# Reading a minibinder's interface with an AraC family regulator domain

The surface this binder covers is built from several β-strands, a helix near the end of the chain, and neighboring loops. It belongs to an AraC family transcriptional regulator N-terminal domain-containing protein from Pseudoalteromonas phenolica.

Target sequence: MRFDLQARHQHIDKLVENKLSFDSDDAKLSIYDTYESGFNVPLSSGNVLFCGMLQGKKVMHVETCDYHHDFLPNESFVLAPNQTVHIDFPDASKPTPTTCLAIEISTEKLTDIAQRLNI

Starting binder, an 84-residue minibinder: GFRKELLEAIKDYDDDDFSLNEISPLLKENGFNLLDLTEEDLDKIEEIVKEYFKKNKVSKKKILALIILVYIIEMIIEMIKQQQ

Predicted starting complex, target first:
């Protein structure tokens, strides 16, 4: 059975950061959709978090810095374990949701892959 | 060691070194189809990454980006398997 990304719009639990997750072995991939404007939404993970923007706009804040950064489609960032950032979703709507891909990776898994690659 | 160097690279990550824009073209240029990836394809991708490291002086940020790429491919393969 094929993974159907379009079906995620048929069942919305949350208007801000609605999550569809796929777990396989020790991996976790999630697609997050935001259908209405939101502000100061926290993001952290106990693992390394790779985030890629697919659609829309986020504004990223780091708690220890007053500087903030626009996060636009086809851009990515990596969040260290237990680092917290806060996110604004200024342009999110139901016709044009803000969508990102999130992948949680343990440092142990990253090390295992590096060993397979002889790094 | 290596684990410490990896964590330092994570803190310094800059998407200019590797981004989602580079994943799809890299796979397409090497003849891979994201909807039909196999474990044989993963082996080929790992060899491409290894050859890249041999031919180039690679920053720690680029190493992290390539490891993440391999991990993403591994996850896609597992997703395809679960649909069968």
């Amino acid at each position: 059975m094929r993974f159907d990304l379009q079906a995620r719009h048929q069942h919305i639990d949350k208007l801000v950061e609605n999550k569809l997750s796929f777990d396989s072995d020790d991996a976790k991939l999630s697609i997050y959709d935001t259908y209405e404007s939101g502000f100061n939404v926290p993001l952290s993970s106990g693992n390394v978090l790779f985030c890629g923007m697919l659609q829309g706009k986020k504004v990223m804040h780091v708690e220890t810095c007053d500087y903030h950064h626009d996060f636009l489609p086809n851009e990515s960032f990596v969040l260290a374990p237990n680092q917290t950032v806060h996110i604004d979703f200024p342009d999110a709507s139901k016709p044009t949701p803000t969508t990102c891909l999130a992948i949680e990776i343990s440092t142990e898994k990253l090390t295992d892959i590096a060993q397979r690659l002889n790094i | 060691g290596f684990r410490k160097e990896l964590l330092e690279a994570i803190k310094d990550y800059d998407d200019d070194d590797f981004s989602l824009n580079e994943i799809s073209p890299l796979l397409k240029e090497n003849g891979f189809n994201l909807l039909d990836l196999t474990e044989e394809d993963l082996d080929k991708i790992e060899e491409i990454v290894k050859e890249y490291f041999k031919k180039n002086k690679v920053s720690k940020k680029k190493i992290l980006a390539l490891i993440i790429l391999v991990y993403i491919i591994e996850m896609i393969i597992e997703m395809i398997k679960q649909q069968q």

Every structure and binding outcome here is a computed prediction, not an experimental measurement. Each variant is made from the working design, the best so far, and compared with it. Swaps are always in the binder. We begin with a design that cannot be placed reliably on the target.

## 1. E46L and L64N

The predicted effect of E46L with L64N is unfavorable. Helix 3 trades an acid for a hydrophobic side chain, while helix 4 trades leucine for a polar amide. Neither design docks reliably, so contacts cannot explain the result.

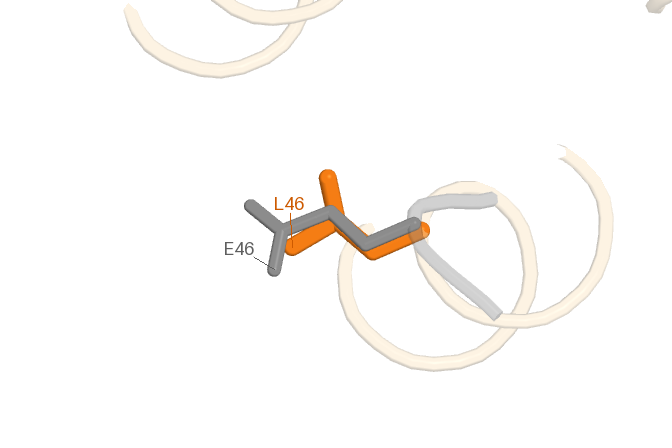
E46L, with the old binder overlaid on the new pose and no target residue near enough to draw; close-ups show old side chains in gray, new ones in orange and target residues in blue. Here and below, any dashes link polar atoms that lie close in one sampled model; some don't hold up in repeat predictions, and the text doesn't count them.

## 2. I68G and V70A

Where I68G and V70A are made, predicted affinity slips. Both remove hydrophobic bulk from helix 4, and glycine also tends to destabilize helices. Either could matter, but the placement remains too uncertain to tell.

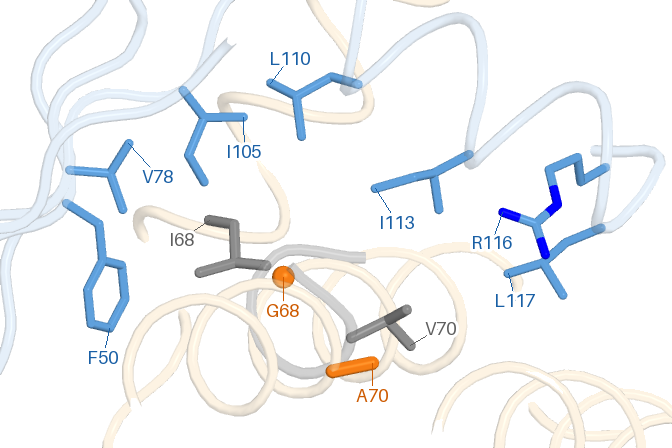
I68G and V70A, with target residues including Phe50, Ile113 and Leu117.

## 3. S19Y, K50V and M79W

Against the working design, S19Y with K50V and M79W is modelled as weaker. Aromatic rings enter a loop and helix 4, and helix 3 loses a positive charge. Again there is no dependable pose to interpret, and the starting sequence stays.

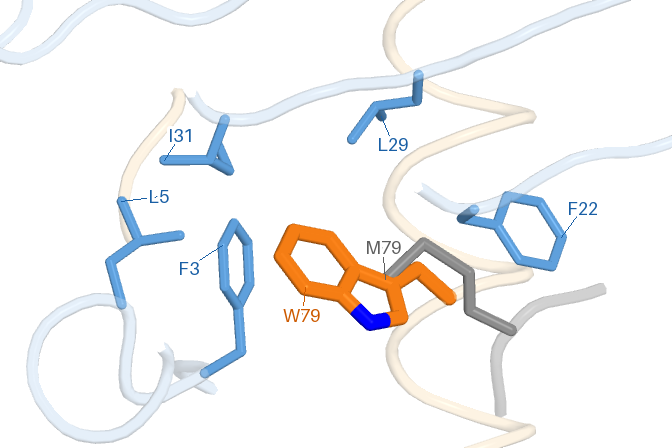
M79W, with target residues including Phe3, Phe22 and Leu29.

## 4. D14S, L35D and L64I

For D14S, L35D and L64I together, the computed verdict is beneficial. The binder now has a definite pose, yet its loop residue Ser14 only grazes target Asn74. Its Asp35, in another loop, and Ile64, in helix 4, make no consistent contact. These contacts do not explain the gain, and no single swap can be credited. All three enter the working design.

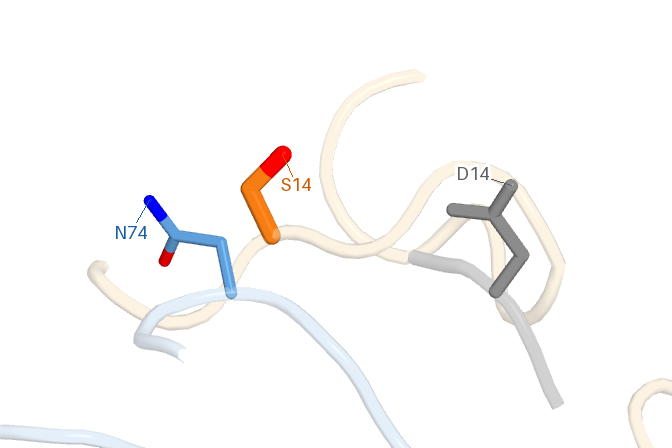
D14S and target Asn74, with the old binder overlaid on the new pose.

## 5. L6I and E74H

The variant with L6I and E74H shows a large loss in predicted affinity, and the pose becomes uncertain. Beforehand, binder Leu6 in helix 1 rests against target Leu29, and binder Glu74 in helix 4 forms salt bridges with target Lys109 and Arg116. Histidine cannot supply that negative charge, a plausible cause, although isoleucine's different branching may contribute too.

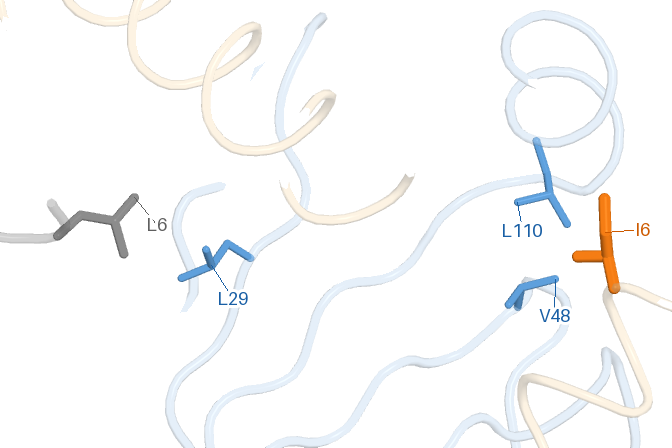
L6I with target Leu29, Val48 and Leu110, the variant overlaid on the earlier pose.

## 6. F18I

With F18I, the binder is expected to perform much like the working design. Its loop residue Phe18 lies against target Phe50, whereas isoleucine finds no steady partner. That aromatic contact appears dispensable at this stage. Phe18 stays.

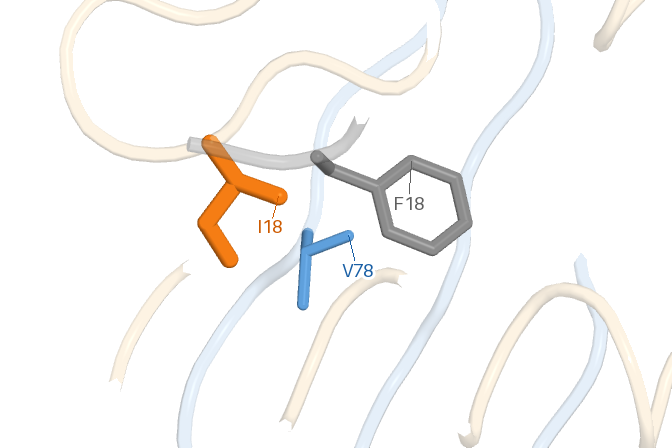
F18I and target Val78, with the old binder overlaid on the new pose.

## 7. L6P and I68L

L6P with I68L is predicted to be unfavorable. Binder Leu6 and Ile68 ordinarily meet target Leu29 and Phe50, respectively, but the variant has no reliable pose. Proline lacks the backbone NH that a helix uses for hydrogen bonding, so it may distort helix 1. The milder swap in helix 4 cannot be judged separately.

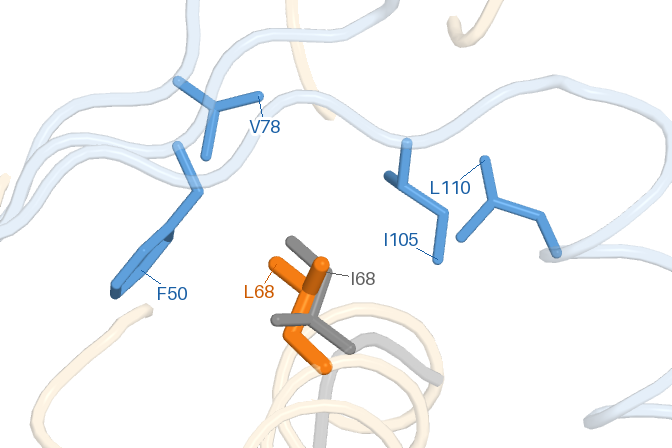
I68L with target Phe50, Val78, Ile105 and Leu110.

## 8. F2L and D17K

Where F2L and D17K are made, modelled affinity climbs. In helix 1, binder Phe2 touches target Phe3, while its replacement leucine sits against target Thr111 and Ala114. In the loop, binder Asp17 has no steady partner. Lys17 forms a salt bridge with target Glu75, lies against target Phe71 and hydrogen-bonds to the backbone of target Asp70. A positive charge seems well suited to this acidic neighborhood.

Nearby, binder Ser14 gains a hydrogen bond to target Gln83, and binder Asp15 gains a backbone hydrogen bond with target His69. Binder Phe18 leaves target Phe50. The two swaps share the credit and are carried forward.

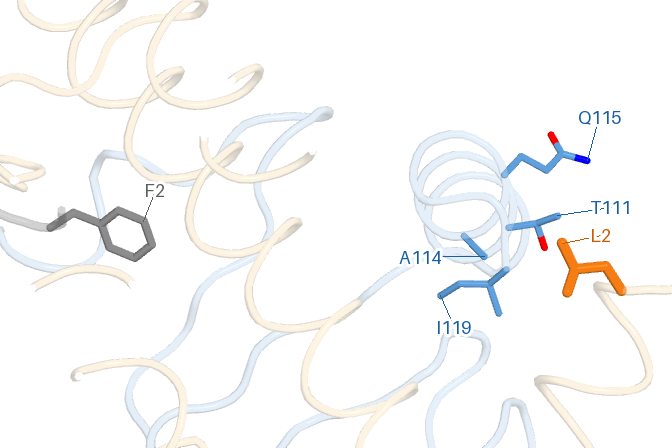
F2L with target Thr111, Ala114, Gln115 and Ile119, the old binder overlaid on the new pose.

## 9. M79A

Compared with the working design, M79A gives weaker predicted binding. Binder Met79, in helix 4, reaches target Phe22, while alanine touches target Met1 instead. Methionine's long, flexible side chain probably covers the aromatic ring in a way a methyl group cannot. Elsewhere, binder Phe18 returns to target Phe50, but binder Arg3 loses its salt bridge with target Glu108.

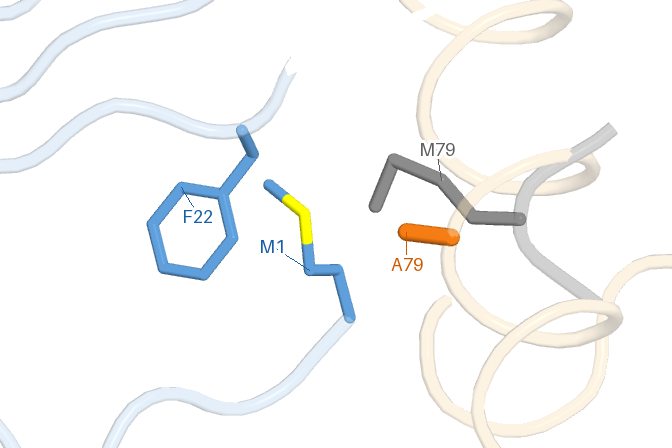
M79A with target Met1 and Phe22.

## 10. I67V

I67V is computed to be detrimental. Binder Ile67, in helix 4, nestles among target Leu110, Ile113, Ala114 and Ile119. Valine, one carbon shorter, keeps the others but no longer reaches Ile119. This single swap suggests that side-chain length matters here, beyond simply being hydrophobic.

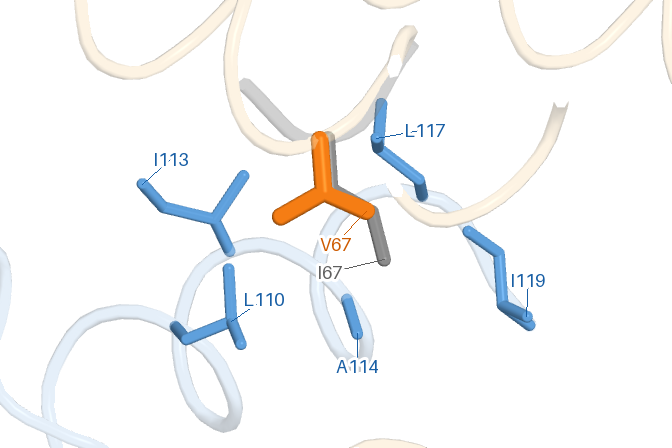
I67V with target Leu110, Ile113, Ala114, Leu117 and Ile119.

## 11. D16R and F53H

D16R with F53H brings a loss in expected affinity. The binder's loop position 16 is marginal either way: aspartate brushes target Phe71, Ser76 and Phe77, and arginine only the last two. In helix 3, binder Phe53 covers target Leu117 and Ile119, but the more polar histidine keeps only Ile119. Binder Ile67 also loses target Ile119. Poorer hydrophobic coverage is a likely explanation, though neither swap is isolated.

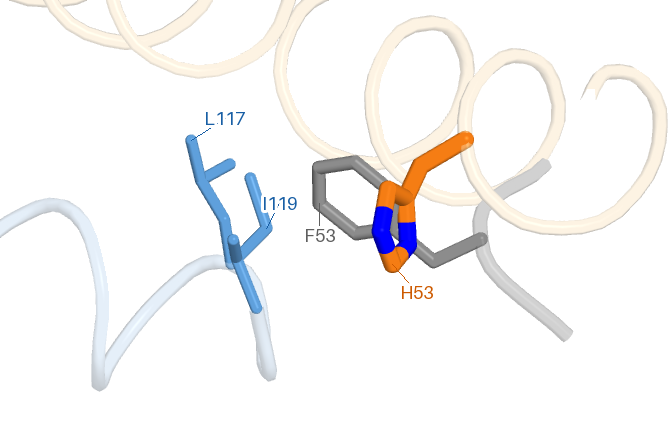
F53H with target Leu117 and Ile119.

## 12. D16P and F18Y

With D16P and F18Y, the binder is predicted to underperform the working design. Binder Pro16 exchanges aspartate's light contacts for target Val62 and His69. Binder Phe18, by now, rests on target Ser76 and Val78 and shares a main-chain hydrogen bond with Ser76. Tyrosine merely skims Ser76.

Binder residues 15 and 17 also lose their hydrogen bonds to target His69 and Asp70. New contacts appear, including binder Tyr13 with target Val78, but apparently do not make up for the rearranged loop.

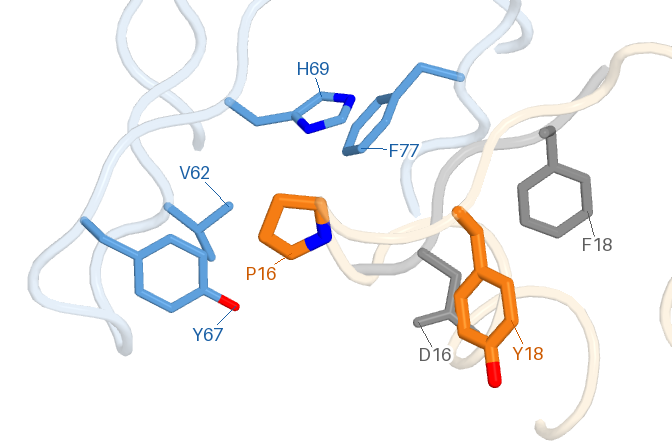
D16P and F18Y with target Val62, Tyr67, His69 and Phe77, the old binder overlaid on the new pose.

## 13. F18P and V49R

F18P with V49R is strongly unfavorable in the prediction, and no trustworthy pose remains. Proline cannot donate a backbone hydrogen bond, which may disrupt binder residue 18's pairing with target Ser76. Meanwhile, arginine puts a charge in helix 3 where binder Val49 meets hydrophobic target Leu117. Either swap could be responsible.

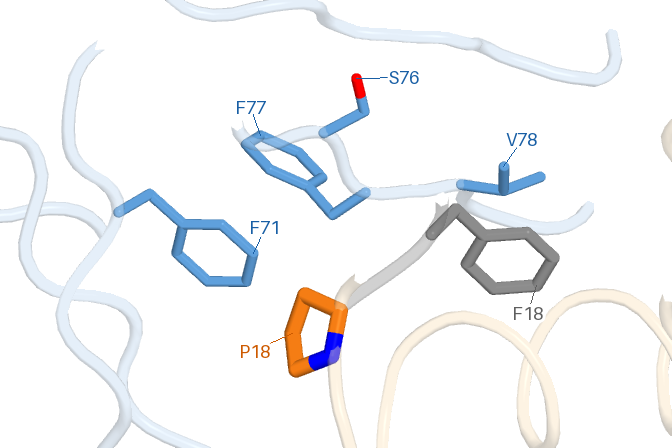
F18P with target Phe71, Ser76, Phe77 and Val78, the variant overlaid on the earlier pose.

## 14. D15G

With D15G, predicted affinity rises. Binder Asp15 hydrogen-bonds to target Tyr67 and His69. Glycine gives up those partners and forms a main-chain hydrogen bond with target Val78. Binder Ser14 also gains a bond to the backbone of target Ala80, and binder Ile72 meets target Phe50, although helix 1 loses contacts with target Thr107 and Val78.

Glycine's small size and flexibility probably let the loop settle against the strand, so removing a side chain can improve backbone pairing. D15G joins the working design.

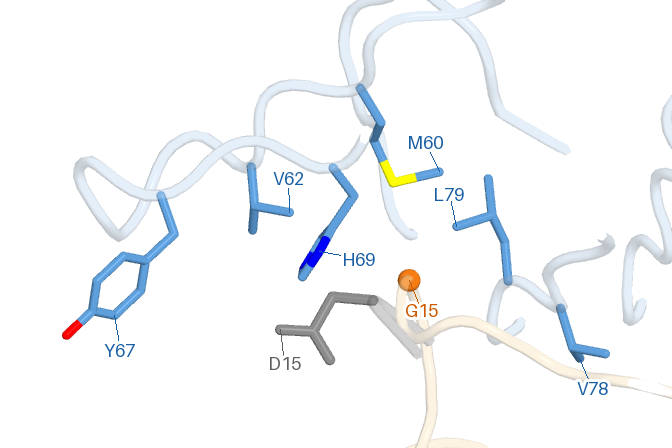
D15G with target residues including Tyr67, His69 and Val78.

## 15. R3K and Y71A

R3K with Y71A is modelled as stronger than the working design. In helix 1, binder Arg3 hydrogen-bonds to target Thr107 and touches target Glu108 and Thr111. Lysine contacts all three and forms a salt bridge with Glu108.

In helix 4, binder Tyr71 lies against target Ile103, Ile105, Lys109 and Ile113 and hydrogen-bonds to the backbone of target Asp26. Alanine makes only light contact in this region. However, binder Met75 now reaches target Phe22 and Ser24, and binder Glu78 also reaches Phe22. Removing the ring may let the helix seat better, though the lysine could equally account for the gain. Both swaps are kept.

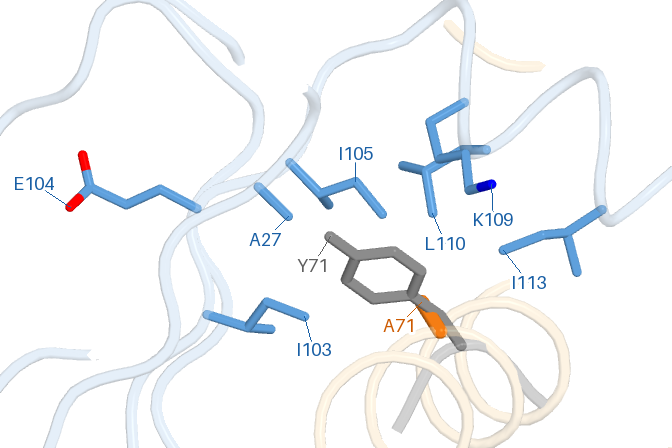
Y71A with target residues including Ile103, Ile105, Lys109 and Ile113.

## 16. Y13Q

Y13Q is computed to be essentially inconsequential. At the end of helix 1, binder Tyr13 grazes target Val78, and glutamine contacts it more fully. Binder Phe18 and Ile72 gain target Phe50 and Leu101, respectively, while binder Leu6 shifts from target Leu110 to Thr111. More contacts need not mean better predicted binding. Tyr13 stays.

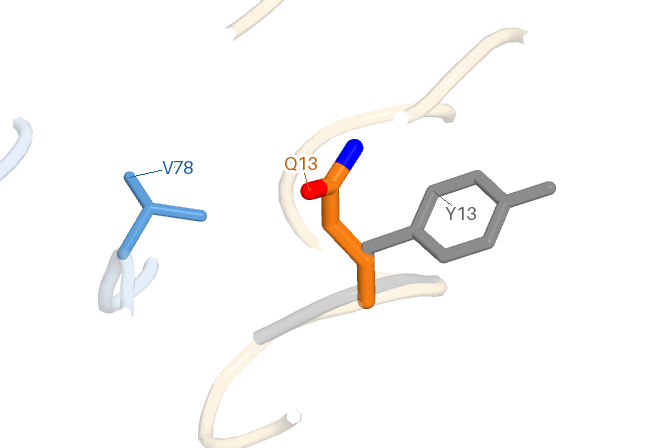
Y13Q with target Val78.

## What this target wants from a binder

The best design is variant 15, carrying F2L, R3K, D14S, D15G, D17K, L35D, L64I and Y71A. Its predicted binding is far better than the start's, and its interface is modelled with confidence.

Final binder: GLKKELLEAIKDYSGDKFSLNEISPLLKENGFNLDDLTEEDLDKIEEIVKEYFKKNKVSKKKIIALIILVAIIEMIIEMIKQQQ

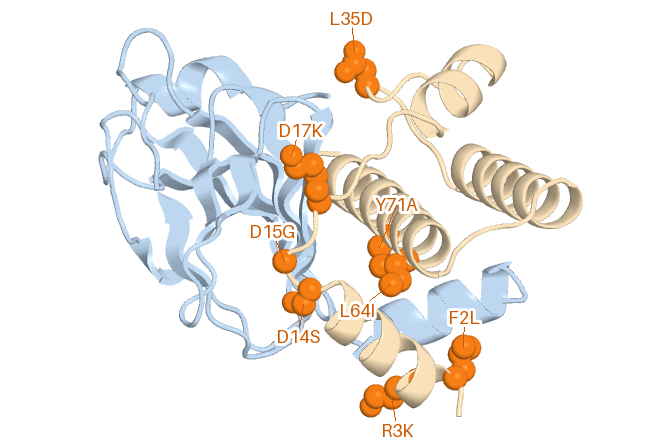
The final complex, with the target in pale blue, the binder in pale orange and side chains that differ from the start as orange spheres.

The predictions favor hydrophobic coverage of the target's helix and adjoining tail, from Leu110 to Ile119, supplied by binder Leu6, Val49, Phe53, Ile67 and Val70. Binder Ile68 and Ile72 cover target Phe50, while binder Met75 and Met79 cover target Phe22 and Leu29. Single swaps support keeping the full reach of Ile67 and Met79, whereas position 71 can be small.

Along the target's strand at Ser76 to Val78, the predictions favor backbone pairing through binder Gly15 and Phe18, with binder Ser14 hydrogen-bonding nearby. Complementary charges complete the modelled interface: binder Lys3 faces target Glu108, binder Lys17 faces target Glu75, and binder Glu46 and Glu74 face target Arg116, with Glu74 also reaching Lys109.

The changes to avoid are shorter side chains at binder positions 67 and 79. With less certainty, because they come only in combinations, the predictions also disfavor proline at 6, 16 or 18, polar or charged replacements at 49 and 53, and loss of the acid at 74.